A glutamine near the end of a helix, just before a loop bearing a tryptophan, marks this site on a Planctomycetota transcriptional regulator with an XRE-family HTH domain. The binder is an antibody Fv. Every structure and verdict here is a model's prediction, not a laboratory measurement.

Target: MKQVDVKAKFGQRLRDIRNQMGWSQEHLAAVVGLDRSYVGGVERGERNISIENICKLAEALEINPAVLFEQWGT

Starting Fv: VH: EVQLQQSGAELVRPGASVKLSCTASGFTDPWPQAHWVKQRPEQGLEWIGRIITLISKTEYDPSFQGKATITADTSSNTAYLELSSLTSEDTAVYYCTRGEEEEPNIFAYWGQGTSVTVSS VL: DIQMTQSPASLSASVGETVTITCRASGNIDGRLAWYQQKQGKSPQLLVYNANNLADGVPSRFSGSGSGTQYSLKINSLQPEDFGSYYCQHAGYETPFTFGGGTKLEVK

A model of the two together, with the target as the first chain:
Amino acid sequence: MKQVDVKAKFGQRLRDIRNQMGWSQEHLAAVVGLDRSYVGGVERGERNISIENICKLAEALEINPAVLFEQWGT
Amino acid sequence: EVQLQQSGAELVRPGASVKLSCTASGFTDPWPQAHWVKQRPEQGLEWIGRIITLISKTEYDPSFQGKATITADTSSNTAYLELSSLTSEDTAVYYCTRGEEEEPNIFAYWGQGTSVTVSS
Amino acid sequence: DIQMTQSPASLSASVGETVTITCRASGNIDGRLAWYQQKQGKSPQLLVYNANNLADGVPSRFSGSGSGTQYSLKINSLQPEDFGSYYCQHAGYETPFTFGGGTKLEVK
């Protein structure tokens, strides 16, 4: 993890998925039940998101949690 | 310039399936969502469904569940609509659409339409 | 699911007149509404997005307005090329993205 910022990779993947859905950070936060500032921090790679919150995001987006970890190395 | 080019007209028998295609060209950004819209003769527009291309996630109007299957091939910039178990109710023109990257749910671009005629 | 009720279903008008088409959503869509024009035998074209933003190349005689559940498309000083069908559609966050029933605008 030293040379790869996994929080930044996760955050970018989440942002890309949210943007392709046409959702705002505020809308995603409302559906998942998190603060918009928290969602923004996760997308910017500023937060070490818990597995419970990852699963909540996946549920809100109606995707398998594994999808949030795809295409990081591309 | 930018274009959504759809496959040609289909004359098909009841009970068969058909697969329509829509190829994007001239766009500089990835195709964020592909949408399909149905228009029966002398009728209004019906939203069928969409695919979110980054994650291959599909969503359909409930009236098209089990009837329509939307897929995409991002390497060829092509979206597909498959219609199964065709009946006379499926006789229509089918449009593909896309939005801009910033507004993916707004249908800024439309294909020319593909006519499907279901007859015995 | 959001249902869109569009009125009138048909409308006759003369070149130079001003017309208004309305669209009512069954629930609040927060201005996430689009208007499309379809001329006979052609694909639909985007006119207005997000309730009041004109798409590129759309003449300023077109305008959209509304909020909540009530929306309107106004066409000032009709031109011959404006006759055809008009559809509203909600384009919010939740699918399905349903269309209104349409308005056929015919020359009087």

Numbering runs sequentially along each chain. Binder residues are marked heavy or light, and the rest belong to the target. Each step modifies the best design so far, the incumbent.

Step 1 makes heavy P104V, where proline rests on G22, and heavy F107Q, at a position without stable contact. The pair comes out ahead in the prediction and is kept. The valine only grazes N19 through G22 and the glutamine makes no lasting contact, so the interface offers no clear explanation.

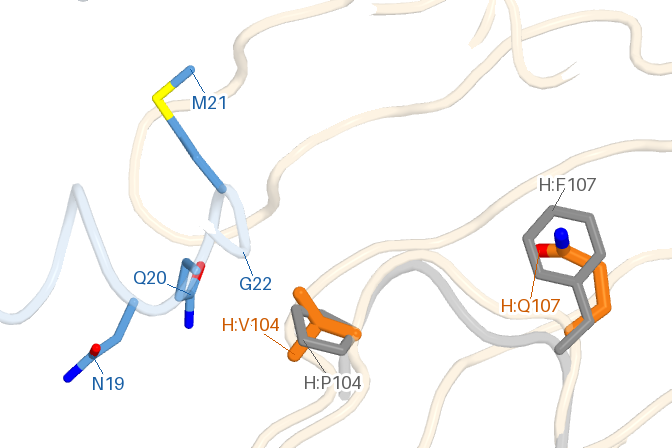
Heavy P104V and F107Q near N19 through G22, with old side chains gray, new ones orange and target residues blue. Dashes in these pictures mark polar contacts in a single prediction; the text goes by what most predictions agree on, which may be fewer bonds.

Step 2 combines heavy I52V and E59D. The isoleucine lies against Q20 and M21, and the glutamate sits near the similarly charged E62. The calculation favors this design, which becomes the incumbent. Heavy V52 keeps Q20, heavy K57 gains M21, and heavy D59 remains near E62. Shorter side chains may let the loop settle more comfortably.

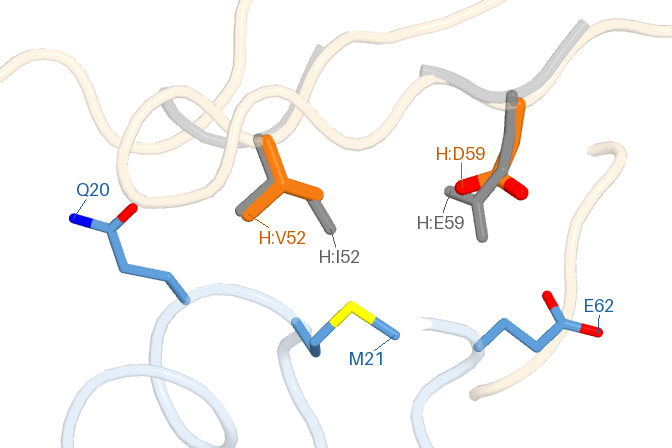
Heavy I52V and E59D with Q20, M21 and E62.

Step 3 tries heavy P32D and I55F, whose old side chains touch Q20 and the I17/V67 patch, respectively. Predicted binding is sharply diminished. The aspartate hydrogen-bonds to Q20 and the phenylalanine adds M21 and I63, yet the ring may be too bulky, or the lost proline may matter.

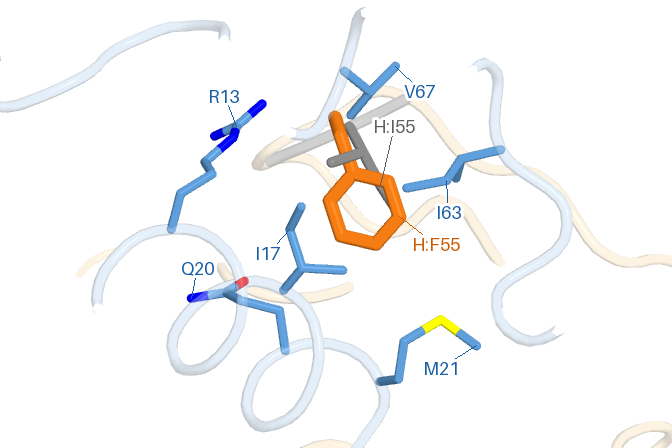
Heavy I55F among I17, M21, I63 and V67.

Step 4 pairs heavy L54G with light Y93I. The leucine covers D16, I17 and Q20, with a backbone hydrogen bond to Q20. The tyrosine lies along G22, W23 and H27, hydrogen-bonding to S24 and, through its backbone, W23. By the model, binding is far less likely. No reliable pose emerges, plausibly because two anchors go at once.

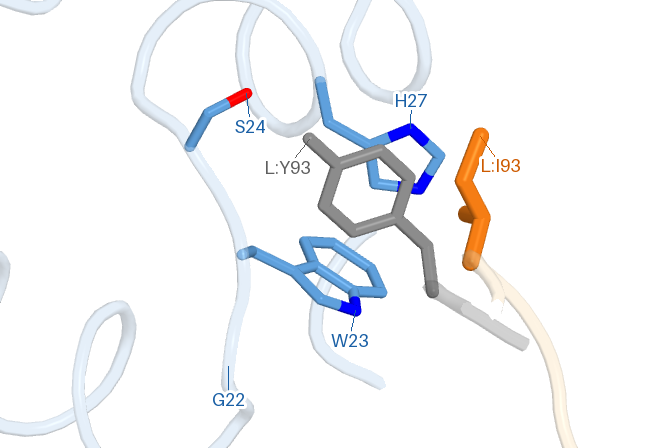
Light Y93I laid onto the earlier pose, beside G22, W23, S24 and H27.

In step 5, heavy P32S replaces the proline on Q20, and heavy K57I replaces a lysine that touches M21 and salt-bridges E62. The calculation strongly disfavors them. The serine still meets Q20, but the isoleucine touches I63 instead, so the lost charge pairing is a likely cost.

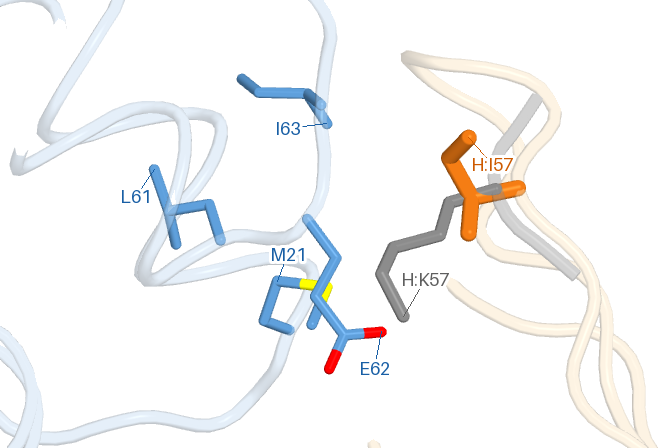
Heavy K57I near M21, E62 and I63.

Step 6 changes the same proline with heavy P32W, and the acid near E62 with heavy D59H. This variant falls behind in the prediction. The tryptophan hardly reaches Q20. The histidine takes up M21 while heavy K57 loses both M21 and its salt bridge, which suggests crowding.

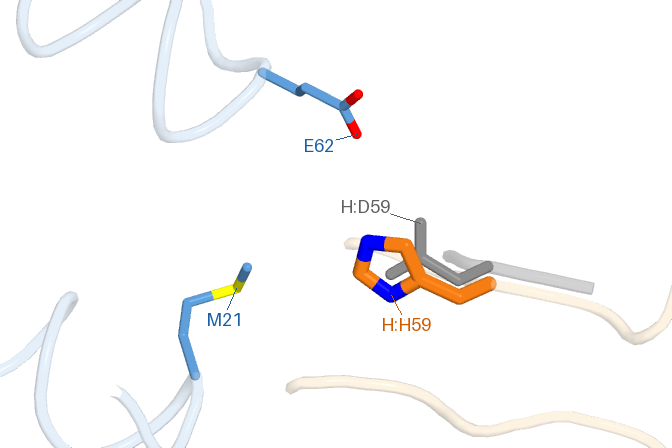
Heavy D59H with M21 and E62.

Step 7 brings heavy V52A, at a Q20 contact, and heavy K57R, at the lysine on M21 and E62. The model rates binding less likely. Those contacts survive, and hydrogen bonds appear from the arginine to the L61 backbone and from heavy P32 and T53 to Q20. The proline stops packing on Q20, but the contacts do not readily explain the decline.

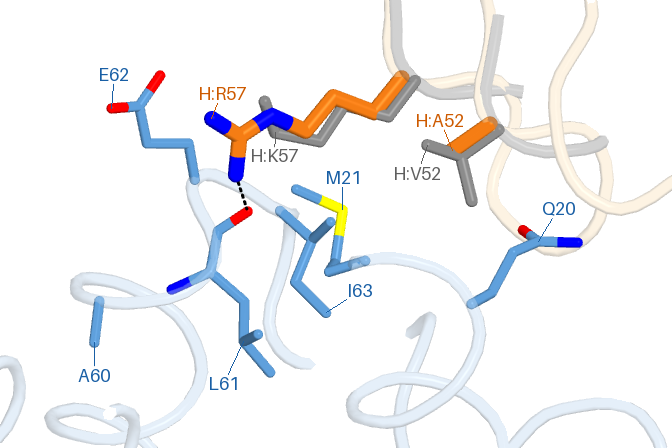
Heavy K57R and V52A near Q20, M21, L61 and E62.

Step 8 joins heavy R50N, where arginine brushes M21, to light Y93L, at the tyrosine spanning G22 to H27. The design lands far behind in the prediction. The asparagine has no stable partner, and heavy N105 loses its hydrogen bond to the M21 backbone. The leucine keeps H27 and the W23 backbone bond but gives up S24 and the packing on G22 and W23, probably for want of a hydroxyl and a ring.

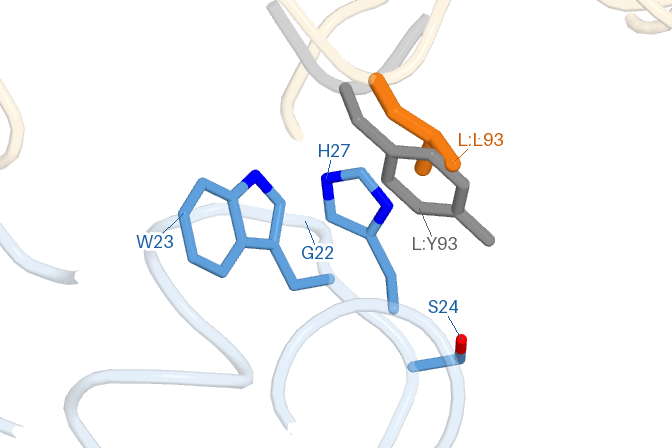
Light Y93L against G22, W23, S24 and H27.

Step 9 makes heavy D59K, beside E62, and heavy V104Q, where valine skims N19 through G22. Together they are predicted to diminish binding greatly. The lysine forms a salt bridge with E62 and the glutamine rests on G22, so the contacts give no obvious reason. An attractive charge pair does not guarantee a better design.

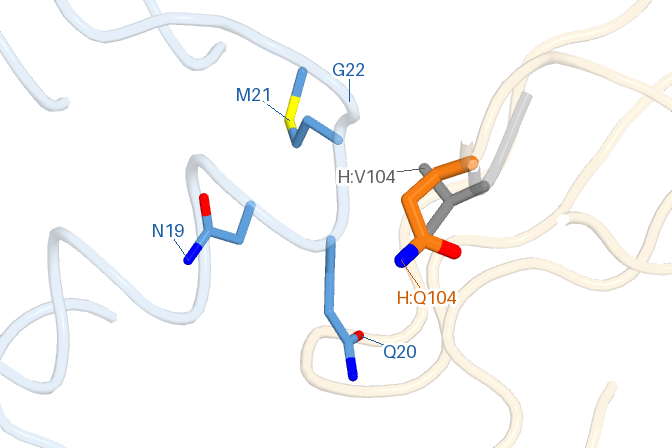
Heavy V104Q beside N19, Q20, M21 and G22.

Step 10 alters the loop-binding tyrosine with light Y93H, and its neighbor, which hydrogen-bonds to H27, with light E94L. The calculation disfavors the pair. Histidine retains W23 and H27 but not G22 or S24, the leucine makes only glancing contact, and heavy N105 releases M21. Lost hydrogen bonds may be responsible.

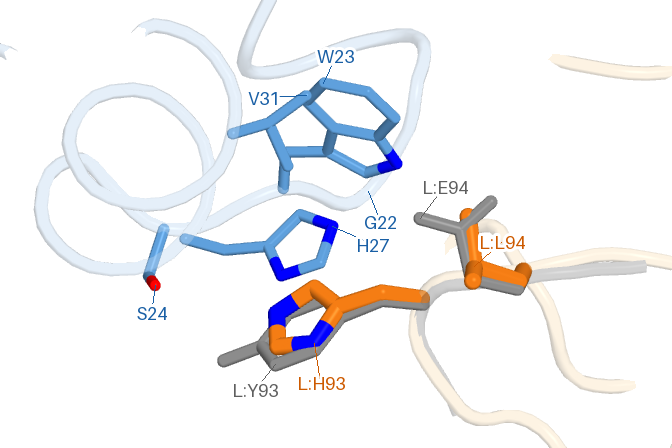
Light Y93H and E94L near W23, S24 and H27.

Step 11 tests heavy T53L, where threonine grazes Q20, and heavy E103N, which has no regular partner. These changes are predicted to boost binding and carry forward. Neither new residue holds the target, while heavy P32 loosens from Q20 and heavy L54 loses its backbone bond there. Any benefit is presumably indirect, perhaps through loop shape or charge.

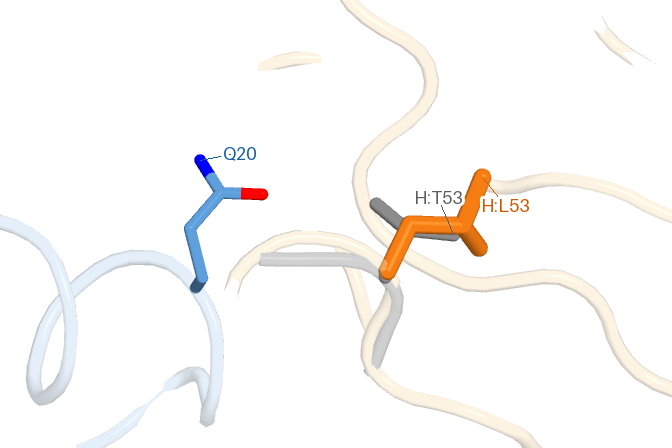
Heavy T53L near Q20.

Step 12 combines heavy V52Y, at the Q20 contact, with light Y93H, at the tyrosine on G22, W23, S24 and H27. Binding becomes much less likely by the model, which finds no dependable pose. Since the histidine allowed a pose in step 10, suspicion falls on the bulk of heavy Y52.

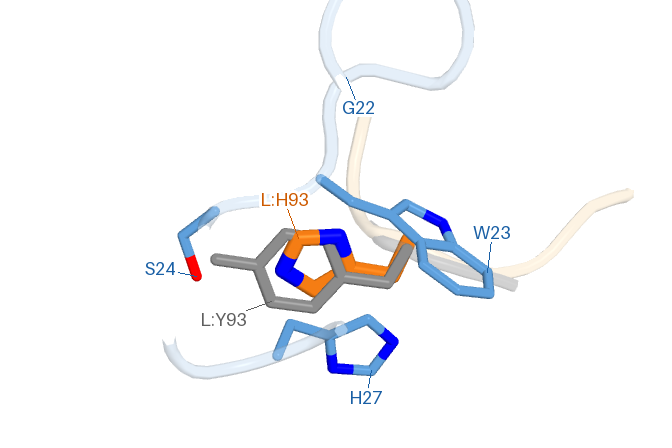
Light Y93H with G22, W23, S24 and H27.

Step 13 makes heavy P32G, where proline now only brushes Q20, and light T95P, which lacks stable contact. The prediction is about level, so the incumbent stays. The glycine backbone bonds to Q20 while heavy N105 loses M21, possibly an even trade.

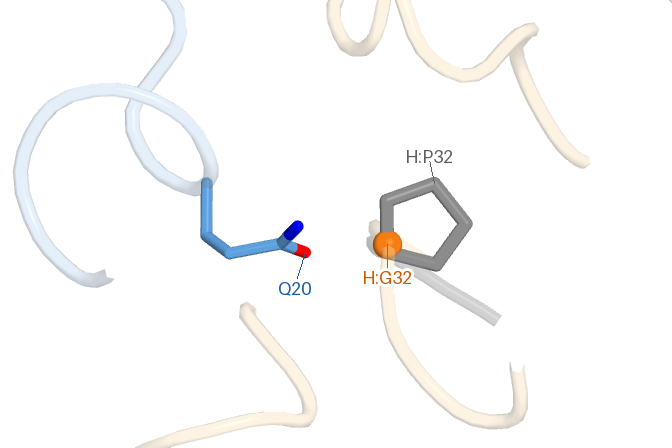
Heavy P32G beside Q20.

Step 14 replaces the valine skimming N19 through G22 with heavy V104W, and the asparagine bonded to the M21 backbone with heavy N105T. The result comes out behind in the prediction. Both newcomers touch only lightly. Heavy Q33 picks up an M21 backbone bond, apparently without making up for the asparagine's.

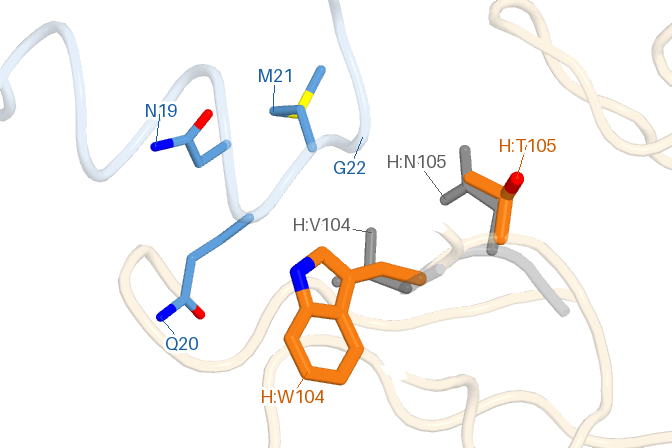
Heavy V104W and N105T along N19 through G22.

Step 15 puts heavy P32H at the slight Q20 contact and heavy N105F at the M21 backbone bond. The calculation heavily disfavors this design. Histidine meets Q20 and phenylalanine covers M21 and G22, but light Y93 and E94 lose their bonds to W23 and H27. The phenyl ring may displace the light-chain loop.

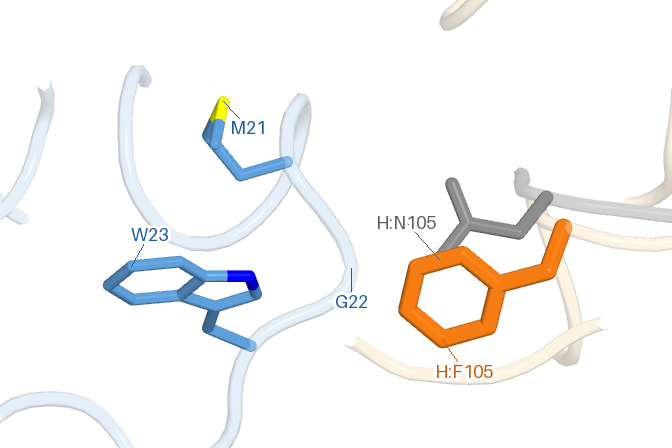
Heavy N105F near M21, G22 and W23.

Step 16 introduces heavy V52E, against Q20, and heavy N105K, at the M21 backbone bond. Predicted binding drops steeply, and the model cannot place the Fv with confidence. Burying charges in these close quarters may be too costly.

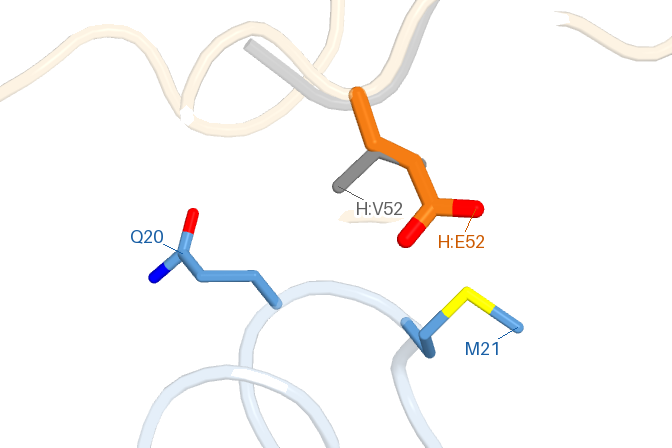
Heavy V52E laid onto the earlier pose, beside Q20 and M21.

The best design is that of step 11, far ahead of the start in the prediction and with a confidently modelled interface. It carries heavy I52V, T53L, E59D, E103N, P104V and F107Q.

Final Fv: VH: EVQLQQSGAELVRPGASVKLSCTASGFTDPWPQAHWVKQRPEQGLEWIGRIVLLISKTDYDPSFQGKATITADTSSNTAYLELSSLTSEDTAVYYCTRGEEENVNIQAYWGQGTSVTVSS VL: DIQMTQSPASLSASVGETVTITCRASGNIDGRLAWYQQKQGKSPQLLVYNANNLADGVPSRFSGSGSGTQYSLKINSLQPEDFGSYYCQHAGYETPFTFGGGTKLEVK

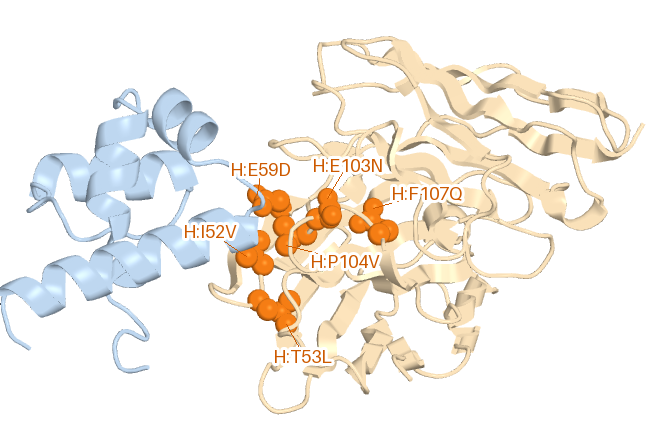
The final complex, with the target pale blue, the binder pale orange and side chains that differ from the start as orange spheres.

Because changes come in pairs, lessons about single positions remain inferences. The predictions favor modest aliphatic side chains at heavy V52, L54 and I55 over Q20, D16, I17 and V67, with heavy K57 pairing with E62. They favor amides at heavy Q33 and N105 for the backbone of Q20 and M21. Light Y93 supplies a ring and hydroxyl along G22 to H27, with light E94 bonding to H27. At heavy 59, the short aspartate fares best despite its nearness to E62.

The predictions argue against bulk at heavy 52, 55 and 105, charge at heavy 52 and 105, and any tested replacement of light Y93 or heavy K57. Designs that preserve these anchors and adjust the residues around them do best in the model, while extra contacts alone are a poor guide.